A tryptophan, flanked by methionine and leucine side chains, stands out on the helix at the heart of this site. The target is a CFI-box-CTERM domain-containing protein from Selenomonadaceae, possibly just one domain of it, and the binder is an antibody Fv. Every structure and binding effect here is inferred by computation, and none has been observed experimentally.

Target: MGNDEVKTVAKDVLKNLNESQKENESEGCFITTAVCDSFNKPDDCYELTMFRHFRDNWLKNQPDGKELIKEYYNIAPKIVSTINKLPNASDIYMNIWLMYLKPCLKYIEANDNISCKNLYFKMVQDLKEKIV

Starting design: VH: QVQLQQPGAELVKPGASVKVSCKASGYDFEDLFIYWVKQRPGQGLEWIGRIIAENDKTNYNQKFKGKATLTVDKSSSTAYMQLSSLTSEDSAVYYCAIPRSIIPDGFFYWGQGTSVTVSS VL: DIVMTQSQKFMSTSVGDRVSVTCKASQNILYNLAWYQQKPGQSPKALIYSANKRFSGVPDRFTGSGSGTDFTLTISNVQSEDLAEYFCQQQYTQYTTFGAGTKLELK

Predicted structure:
Amino acid sequence: MGNDEVKTVAKDVLKNLNESQKENESEGCFITTAVCDSFNKPDDCYELTMFRHFRDNWLKNQPDGKELIKEYYNIAPKIVSTINKLPNASDIYMNIWLMYLKPCLKYIEANDNISCKNLYFKMVQDLKEKIV
Amino acid sequence: QVQLQQPGAELVKPGASVKVSCKASGYDFEDLFIYWVKQRPGQGLEWIGRIIAENDKTNYNQKFKGKATLTVDKSSSTAYMQLSSLTSEDSAVYYCAIPRSIIPDGFFYWGQGTSVTVSS
Amino acid sequence: DIVMTQSQKFMSTSVGDRVSVTCKASQNILYNLAWYQQKPGQSPKALIYSANKRFSGVPDRFTGSGSGTDFTLTISNVQSEDLAEYFCQQQYTQYTTFGAGTKLELK
């Protein structure tokens, strides 16, 4: 169950991180951003805000969190650029949403961060195997 | 684990419409892409269209635009295909099917098929 | 539309043989190719996805190969229950298409 204080904190954290990371990342599109973009949702939508808060306030603090985030940033732009070249890209992004991100978001809302982490990185591995 | 249940047969008159059902179980219906496929006797498989249960978005084979209309009823976990202005060319077995993976590359689950017979 | 061509409508074989069913795509579809088996009065049964990966429960004697435009389903050690029609399918685009089928018959 989300509440307004969680959404507000997530927006503030997202703003600060976007300003720092955008200056260092000239072009990549992350998988979650690409999915929301395929739905014509803005960069500050609820879904992206919740996933970025999950990354910054929980995942970074896990023993393997920083390594996982680094690996994600190295591969996710290539996954997105490859999908975007495919004629069925919009169906692929809908499948990514339905199979992975929608359940992940429900885990975040239930404070089940471990299940979210496991499913999100299963998504990354499955896409890496299929795309790369 | 996923099961797609279709009626076995439909007998209809030329010029009428028929609505073929496909009830899904064993999976969250809102997560499904439901594909429809036509097979006339002794002939191959022909894709009709696809509907996304999450948002009702459809995509049709151009050949079937105006012939087939795809809908879903989330409350009953049932997809429907309506065929209009029936002729003998519409006599066929009609399957619903769903894919398995992130990148669509095959239908893992198939309904048993509905035999539609258009007769005068 | 991407045309999927199975050049042989019928193939004759014997139990224990090795047989290859071919499928050609009219353009590059990478690995986005599936194979189905269909017996009379039954729904298609999925055999192969991503050109070379077996669906769950499919025997090892079914092997998919190829990429791009040329694809092959190989059945080693053919069994009598393998007598069926085999279809290829692409989903590279949103407009999925099937081959016309190849019927495998026993000599």

Binder residues carry H: or L: for the heavy or light chain, numbered sequentially along each, and target residues have no prefix. The site comprises a loop (L86 to N88), a helical stretch (S90 to K102) and the helical residues L127, K130 and I131. Each step mutates the template, meaning the best design so far.

## Step 1: H:Y35H + H:I102K

Following H:Y35H + H:I102K, predicted binding is far weaker. H:Y35 only grazes D91, but H:I102, in CDR-H3, packs against M99, Y100 and L127. The variant has no reliable pose, though putting a charge among those largely nonpolar side chains is a plausible cost.

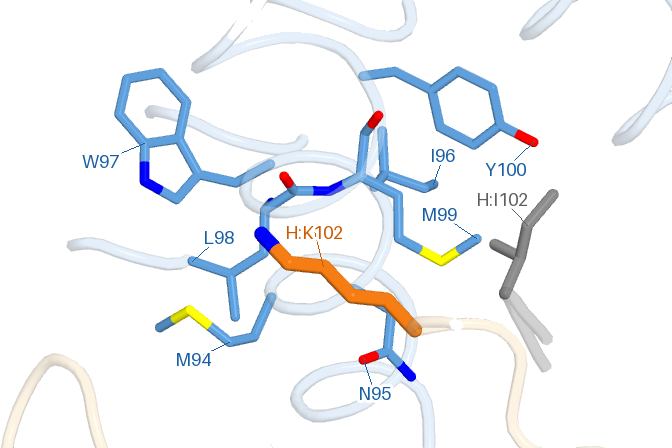
H:I102K (old side chain gray, new orange) is overlaid on the template's pose near target residues N95, M99 and Y100 (blue). In every panel, a dashed line is a polar contact in that particular model; only those that persist from model to model count as bonds in the text.

## Step 2: H:F33W + L:S50K

By the model's reckoning, H:F33W + L:S50K binds far more weakly than the template. H:F33, in CDR-H1, lies against D91, M94, N95 and L98, while L:S50 has no steady contact. No trustworthy pose emerges; tryptophan may be too bulky for this helix face.

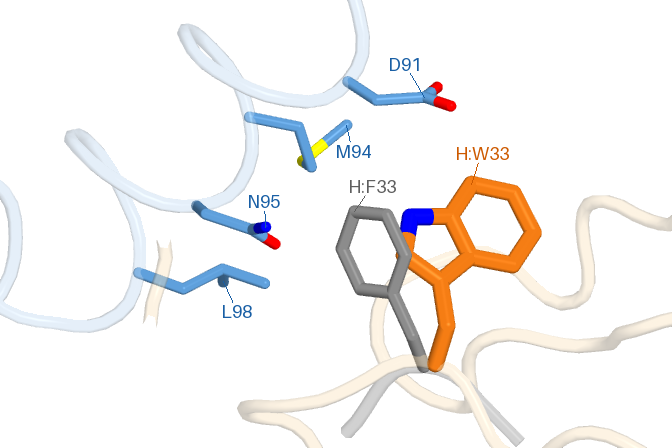
H:F33W is shown with D91, M94, N95 and L98.

## Step 3: H:N55Y + H:S101G

With H:N55Y + H:S101G, predicted binding is about unchanged. Where asparagine brushed M94, H:Y55 packs against it and hydrogen-bonds to W97. However, H:G101 gives up serine's hydrogen bond to K130, and the H:D31 salt bridge to K102 disappears. Gains and losses may cancel, and the template stays.

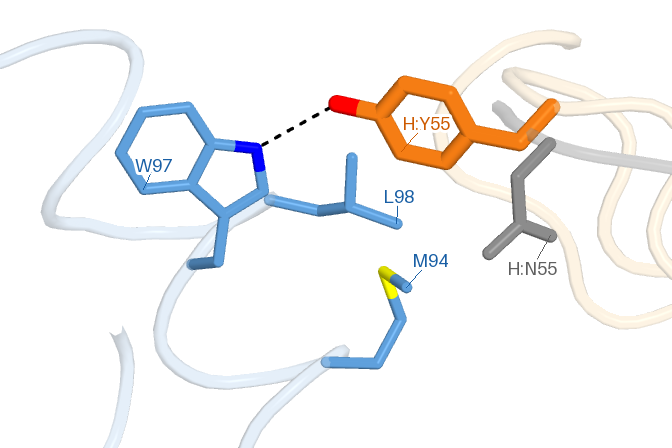
H:N55Y is shown with M94, W97 and L98.

## Step 4: H:D31E + L:A51D

I'd call H:D31E + L:A51D a heavy loser for predicted binding. The longer H:E31 keeps its charge but misses K102, merely skimming L98 and M99, and L:Q94 loses its hydrogen bond to S90. Step 3 tolerated losing that salt bridge, so L:A51D may contribute despite making no steady contact.

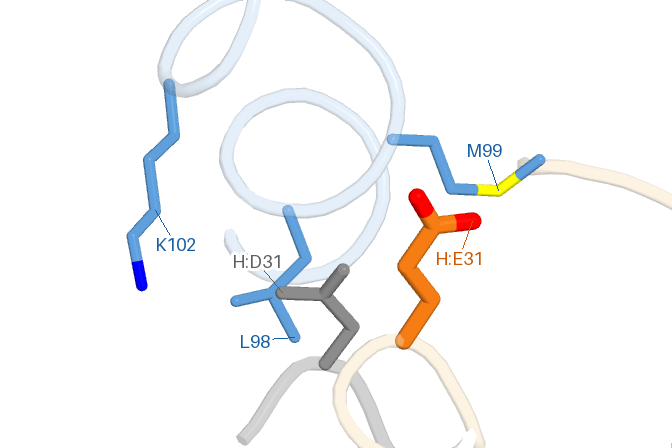
H:D31E is shown with L98, M99 and K102.

## Step 5: H:P104D + L:T93S

The modelled complex with H:P104D + L:T93S is far less tight than the template's, and its pose is uncertain. H:P104 sits lightly against N88, I92 and N95, and L:T93 packs against P87. Replacing proline's rigid ring with a charge could disturb CDR-H3.

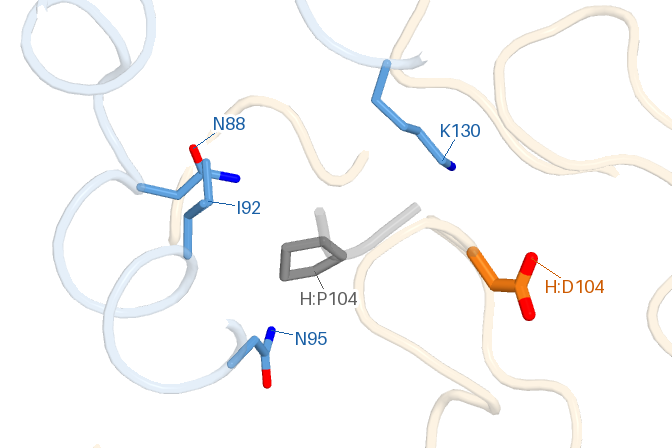
H:P104D is overlaid on the template's pose near N88, I92 and N95.

## Step 6: H:F33N + H:I103D

Here is the prediction for H:F33N + H:I103D: binding is sharply down, with no dependable pose. Both mutations make nonpolar contact residues polar. Asparagine probably cannot cover M94 and L98 as phenylalanine does, and aspartate seems ill suited to I92 and I131, even with K130 nearby.

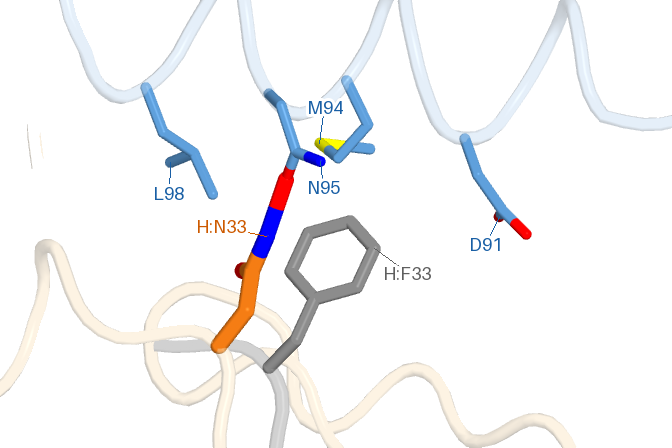
H:F33N is shown with D91, M94, N95 and L98.

## Step 7: H:I102V + L:N32F

Following H:I102V + L:N32F, the binder is predicted to bind more strongly. The smaller H:V102 keeps isoleucine's contacts, including a backbone hydrogen bond to N95, and adds packing against N95 and I96. In CDR-L1, an asparagine that grazed N88 becomes a ring resting on L86. H:P104 also settles against N88 and I92, and L:Y31 hydrogen-bonds to the K130 backbone.

A closer nonpolar fit is the likely reason, though neither mutation can claim it alone. This variant becomes the template.

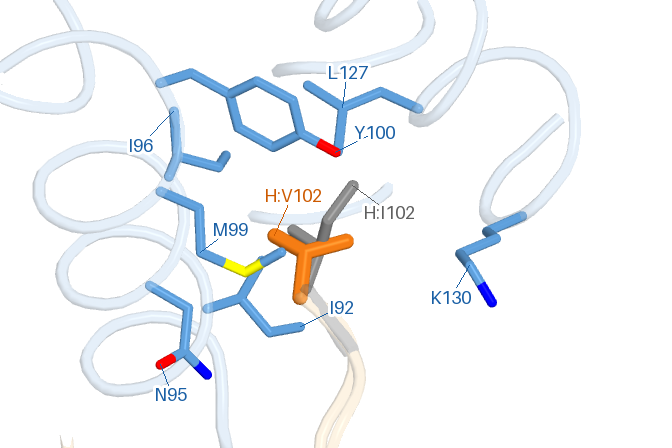
H:I102V is shown with N95, I96, M99, Y100 and L127.

## Step 8: H:D31A + H:V102H

By the model's reckoning, H:D31A + H:V102H is a weaker binder than the template. H:A31 trades the K102 salt bridge for packing on L98. H:H102 hydrogen-bonds to Y100 and reaches D126 and K130, but leaves I96 and M99. Even a new H:D105 salt bridge to K130 seems not to compensate, perhaps because positive H:R100 also approaches that lysine.

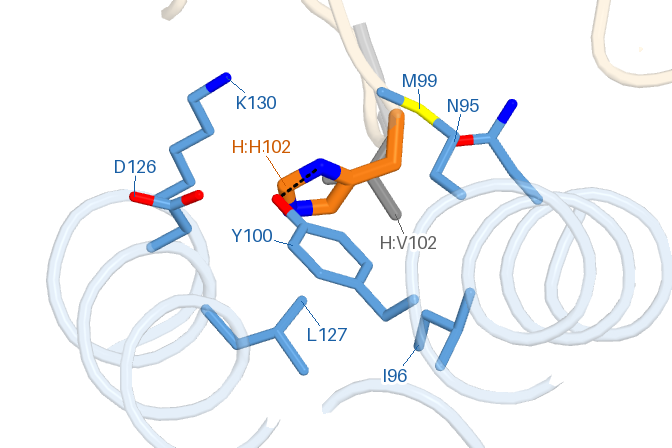
H:V102H is shown with I96, M99, Y100, D126 and K130.

## Step 9: H:F33W + L:L30V

With H:F33W + L:L30V, predicted binding suffers badly. H:W33 retains only M94 among phenylalanine's partners, L:V30 loses a light touch on L86, and L:Q94 loses its hydrogen bonds to S90 and D91. Alongside step 2, this suggests that the larger ring fits poorly, although it is never tested alone.

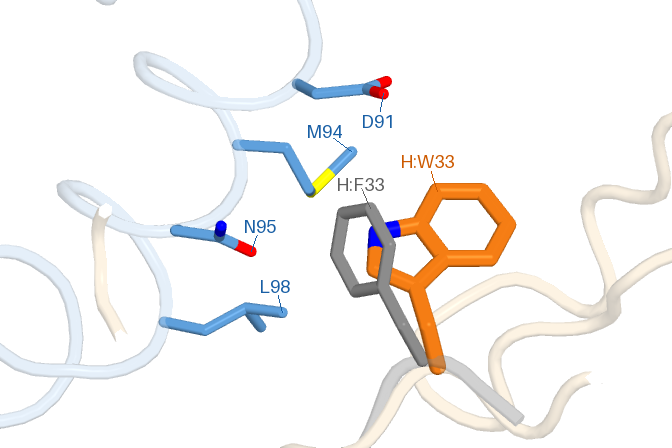
H:F33W is shown with D91, M94, N95 and L98.

## Step 10: H:E54M + H:I103T

I'd call H:E54M + H:I103T a large predicted loss. In CDR-H2, H:E54 hydrogen-bonds to W97, packs against L98 and pairs with K102, whereas methionine contacts just M94. The smaller, more polar H:T103 keeps I92 and K130 but loses I131. Either change could account for the drop.

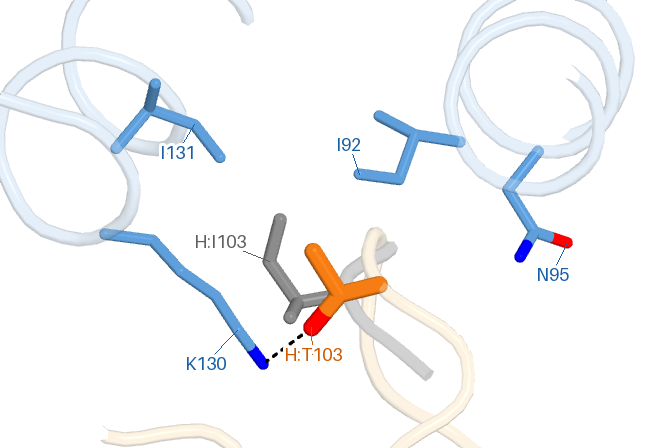
H:I103T is shown with I92, K130 and I131.

## Step 11: H:R50K + H:V102H

The H:R50K + H:V102H complex is predicted to be much less tight than the template's. H:K50 preserves the salt bridge to D91. H:H102 again hydrogen-bonds to Y100, but now loses N95 as well as I96 and M99. The link from H:E54 to W97 also goes. Histidine looks a poor fit, though lysine may still be an imperfect substitute for arginine.

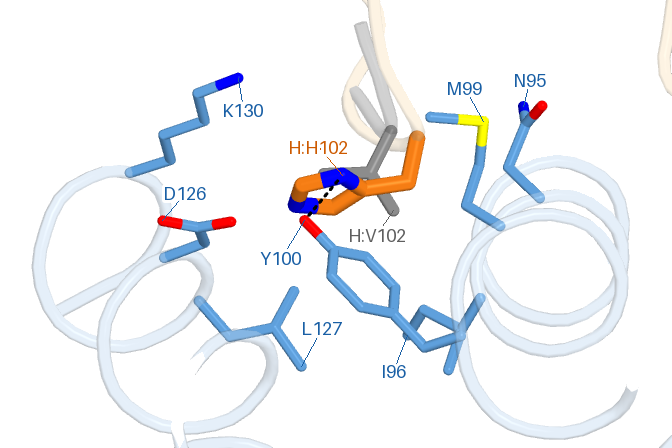
H:V102H is shown with N95, I96, M99, Y100 and L127.

## Step 12: H:P104T + L:T93S

Here is the prediction for H:P104T + L:T93S: binding is down. L:S93 still packs against P87, but H:T104 loses I92 and only brushes N88. Nearby, H:V102 loses its hold on N95. As in step 5, proline may be needed to shape the loop, though both variants share L:T93S.

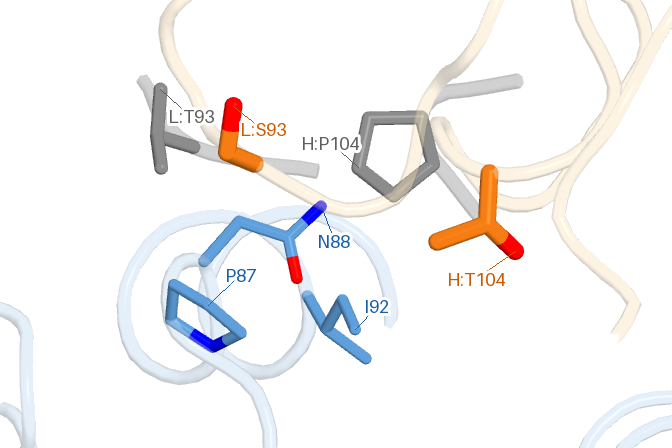
H:P104T + L:T93S is shown with P87, N88 and I92.

## Step 13: H:P104Y + L:Y92S

Following H:P104Y + L:Y92S, predicted binding is far weaker, and the model finds no convincing pose. In the template, L:Y92 of CDR-L3 packs against P87 and makes a backbone hydrogen bond to N88. Serine presumably offers too little surface there, while tyrosine may crowd proline's place beside I92.

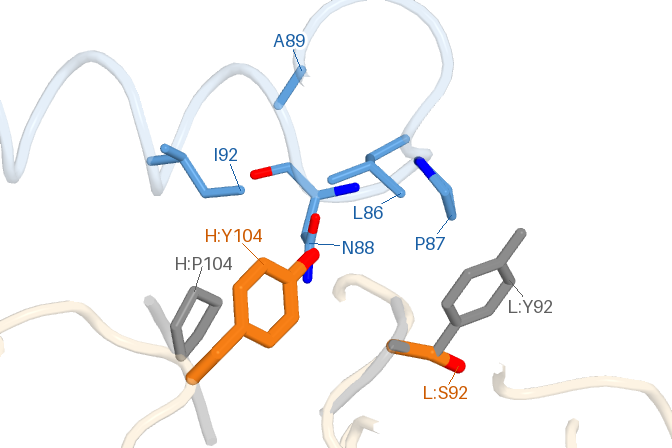
H:P104Y + L:Y92S is overlaid on the template's pose near P87, N88 and I92.

## Step 14: H:E30K + L:Y92N

By the model's reckoning, H:E30K + L:Y92N binds far more weakly, again without a settled pose. H:E30 only skirts L98 and K102 in this template, but reversing its charge could repel K102. Removing the ring from P87 is the other suspect, shared with step 13.

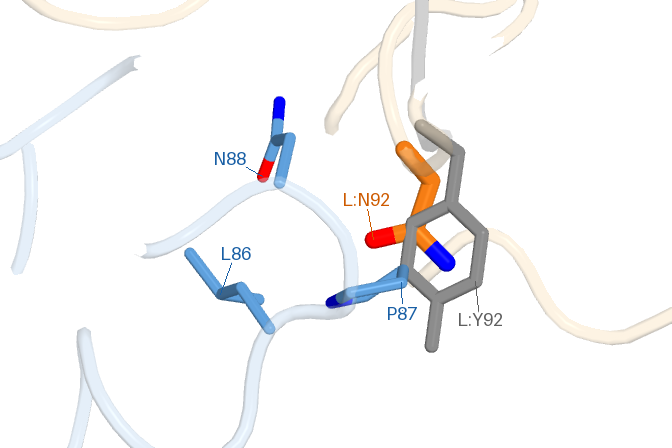
L:Y92N is shown with L86, P87 and N88.

## Step 15: H:I52T + H:S101R

With H:I52T + H:S101R, predicted binding suffers. H:T52 barely reaches M94, which isoleucine packs against. H:R101 lies on M99 instead of hydrogen-bonding to K130, and H:E30 replaces H:D31 as the partner of K102. With H:F33 also slipping off L98, thinner nonpolar cover of the helix is a plausible cause.

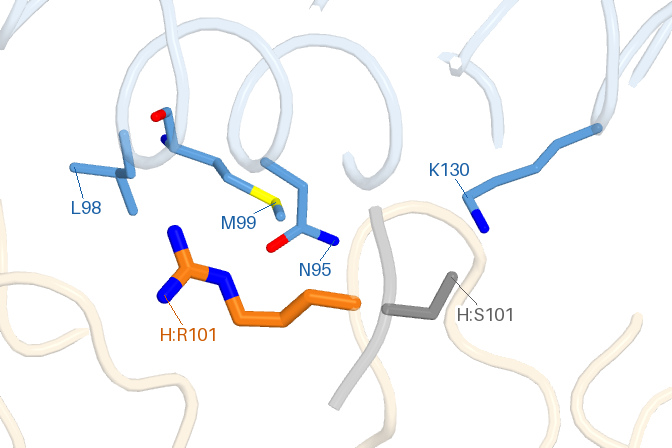
H:S101R is shown with N95, L98, M99 and K130.

## Step 16: H:E54Y + H:P99S

I'd call H:E54Y + H:P99S a winner for predicted binding. H:Y54 gives up the K102 salt bridge but spreads across M94, W97 and L98 while keeping a hydrogen bond to W97, which methionine lost in step 10. Tyrosine's broad ring and polar tip seem to suit this patch.

H:S99, like the proline before it, has no steady contact, but it could reshape CDR-H3, so the credit cannot be divided. The gain comes despite H:F33 losing L98 and H:V102 losing M99 and its hydrogen bond to N95. Both mutations are kept.

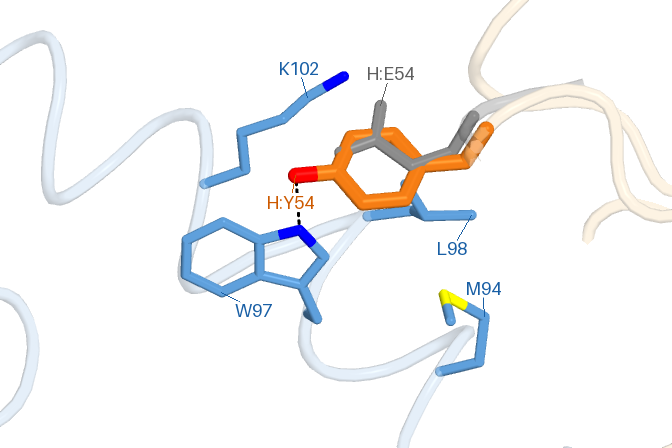
H:E54Y is shown with M94, W97, L98 and K102.

## What the target wants

The best design overall carries H:E54Y + H:P99S + H:I102V + L:N32F. It has a confidently modelled interface and is predicted to bind better than the start.

Final design: VH: QVQLQQPGAELVKPGASVKVSCKASGYDFEDLFIYWVKQRPGQGLEWIGRIIAYNDKTNYNQKFKGKATLTVDKSSSTAYMQLSSLTSEDSAVYYCAISRSVIPDGFFYWGQGTSVTVSS VL: DIVMTQSQKFMSTSVGDRVSVTCKASQNILYFLAWYQQKPGQSPKALIYSANKRFSGVPDRFTGSGSGTDFTLTISNVQSEDLAEYFCQQQYTQYTTFGAGTKLELK

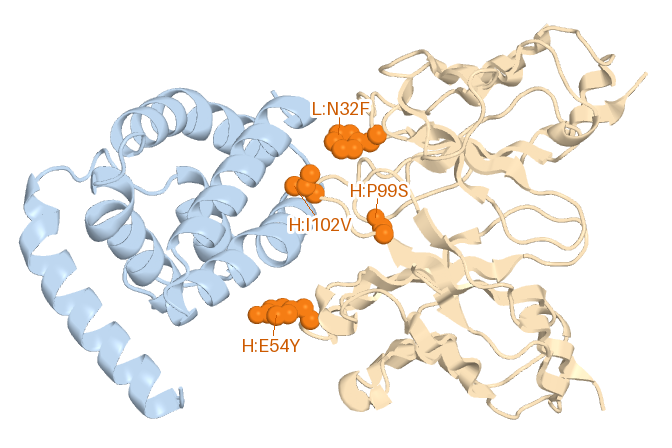
The final complex is shown with the target pale blue, the binder pale orange and the mutated side chains as orange spheres.

Because the mutations come in pairs, preferences at single positions remain inferences. Along the helix, the predictions favor nonpolar cover of M94 by H:F33 and H:I52, with H:Y54 extending over W97 and L98. Complementary charges flank this patch, H:R50 meeting D91 and H:D31 meeting K102.

In CDR-H3, they favor compact hydrophobic side chains: H:V102 against I96, Y100 and L127, H:I103 against I131, and H:P104 against N88 and I92. On the light chain, they favor the rings of L:F32 on L86 and L:Y92 on P87, supported by hydrogen bonds from L:Q94 to S90 and D91.

The predictions argue against charged or polar replacements from H:102 to H:104, tryptophan or asparagine at H:33, small polar residues at L:92, and a positive charge at H:30 near K102.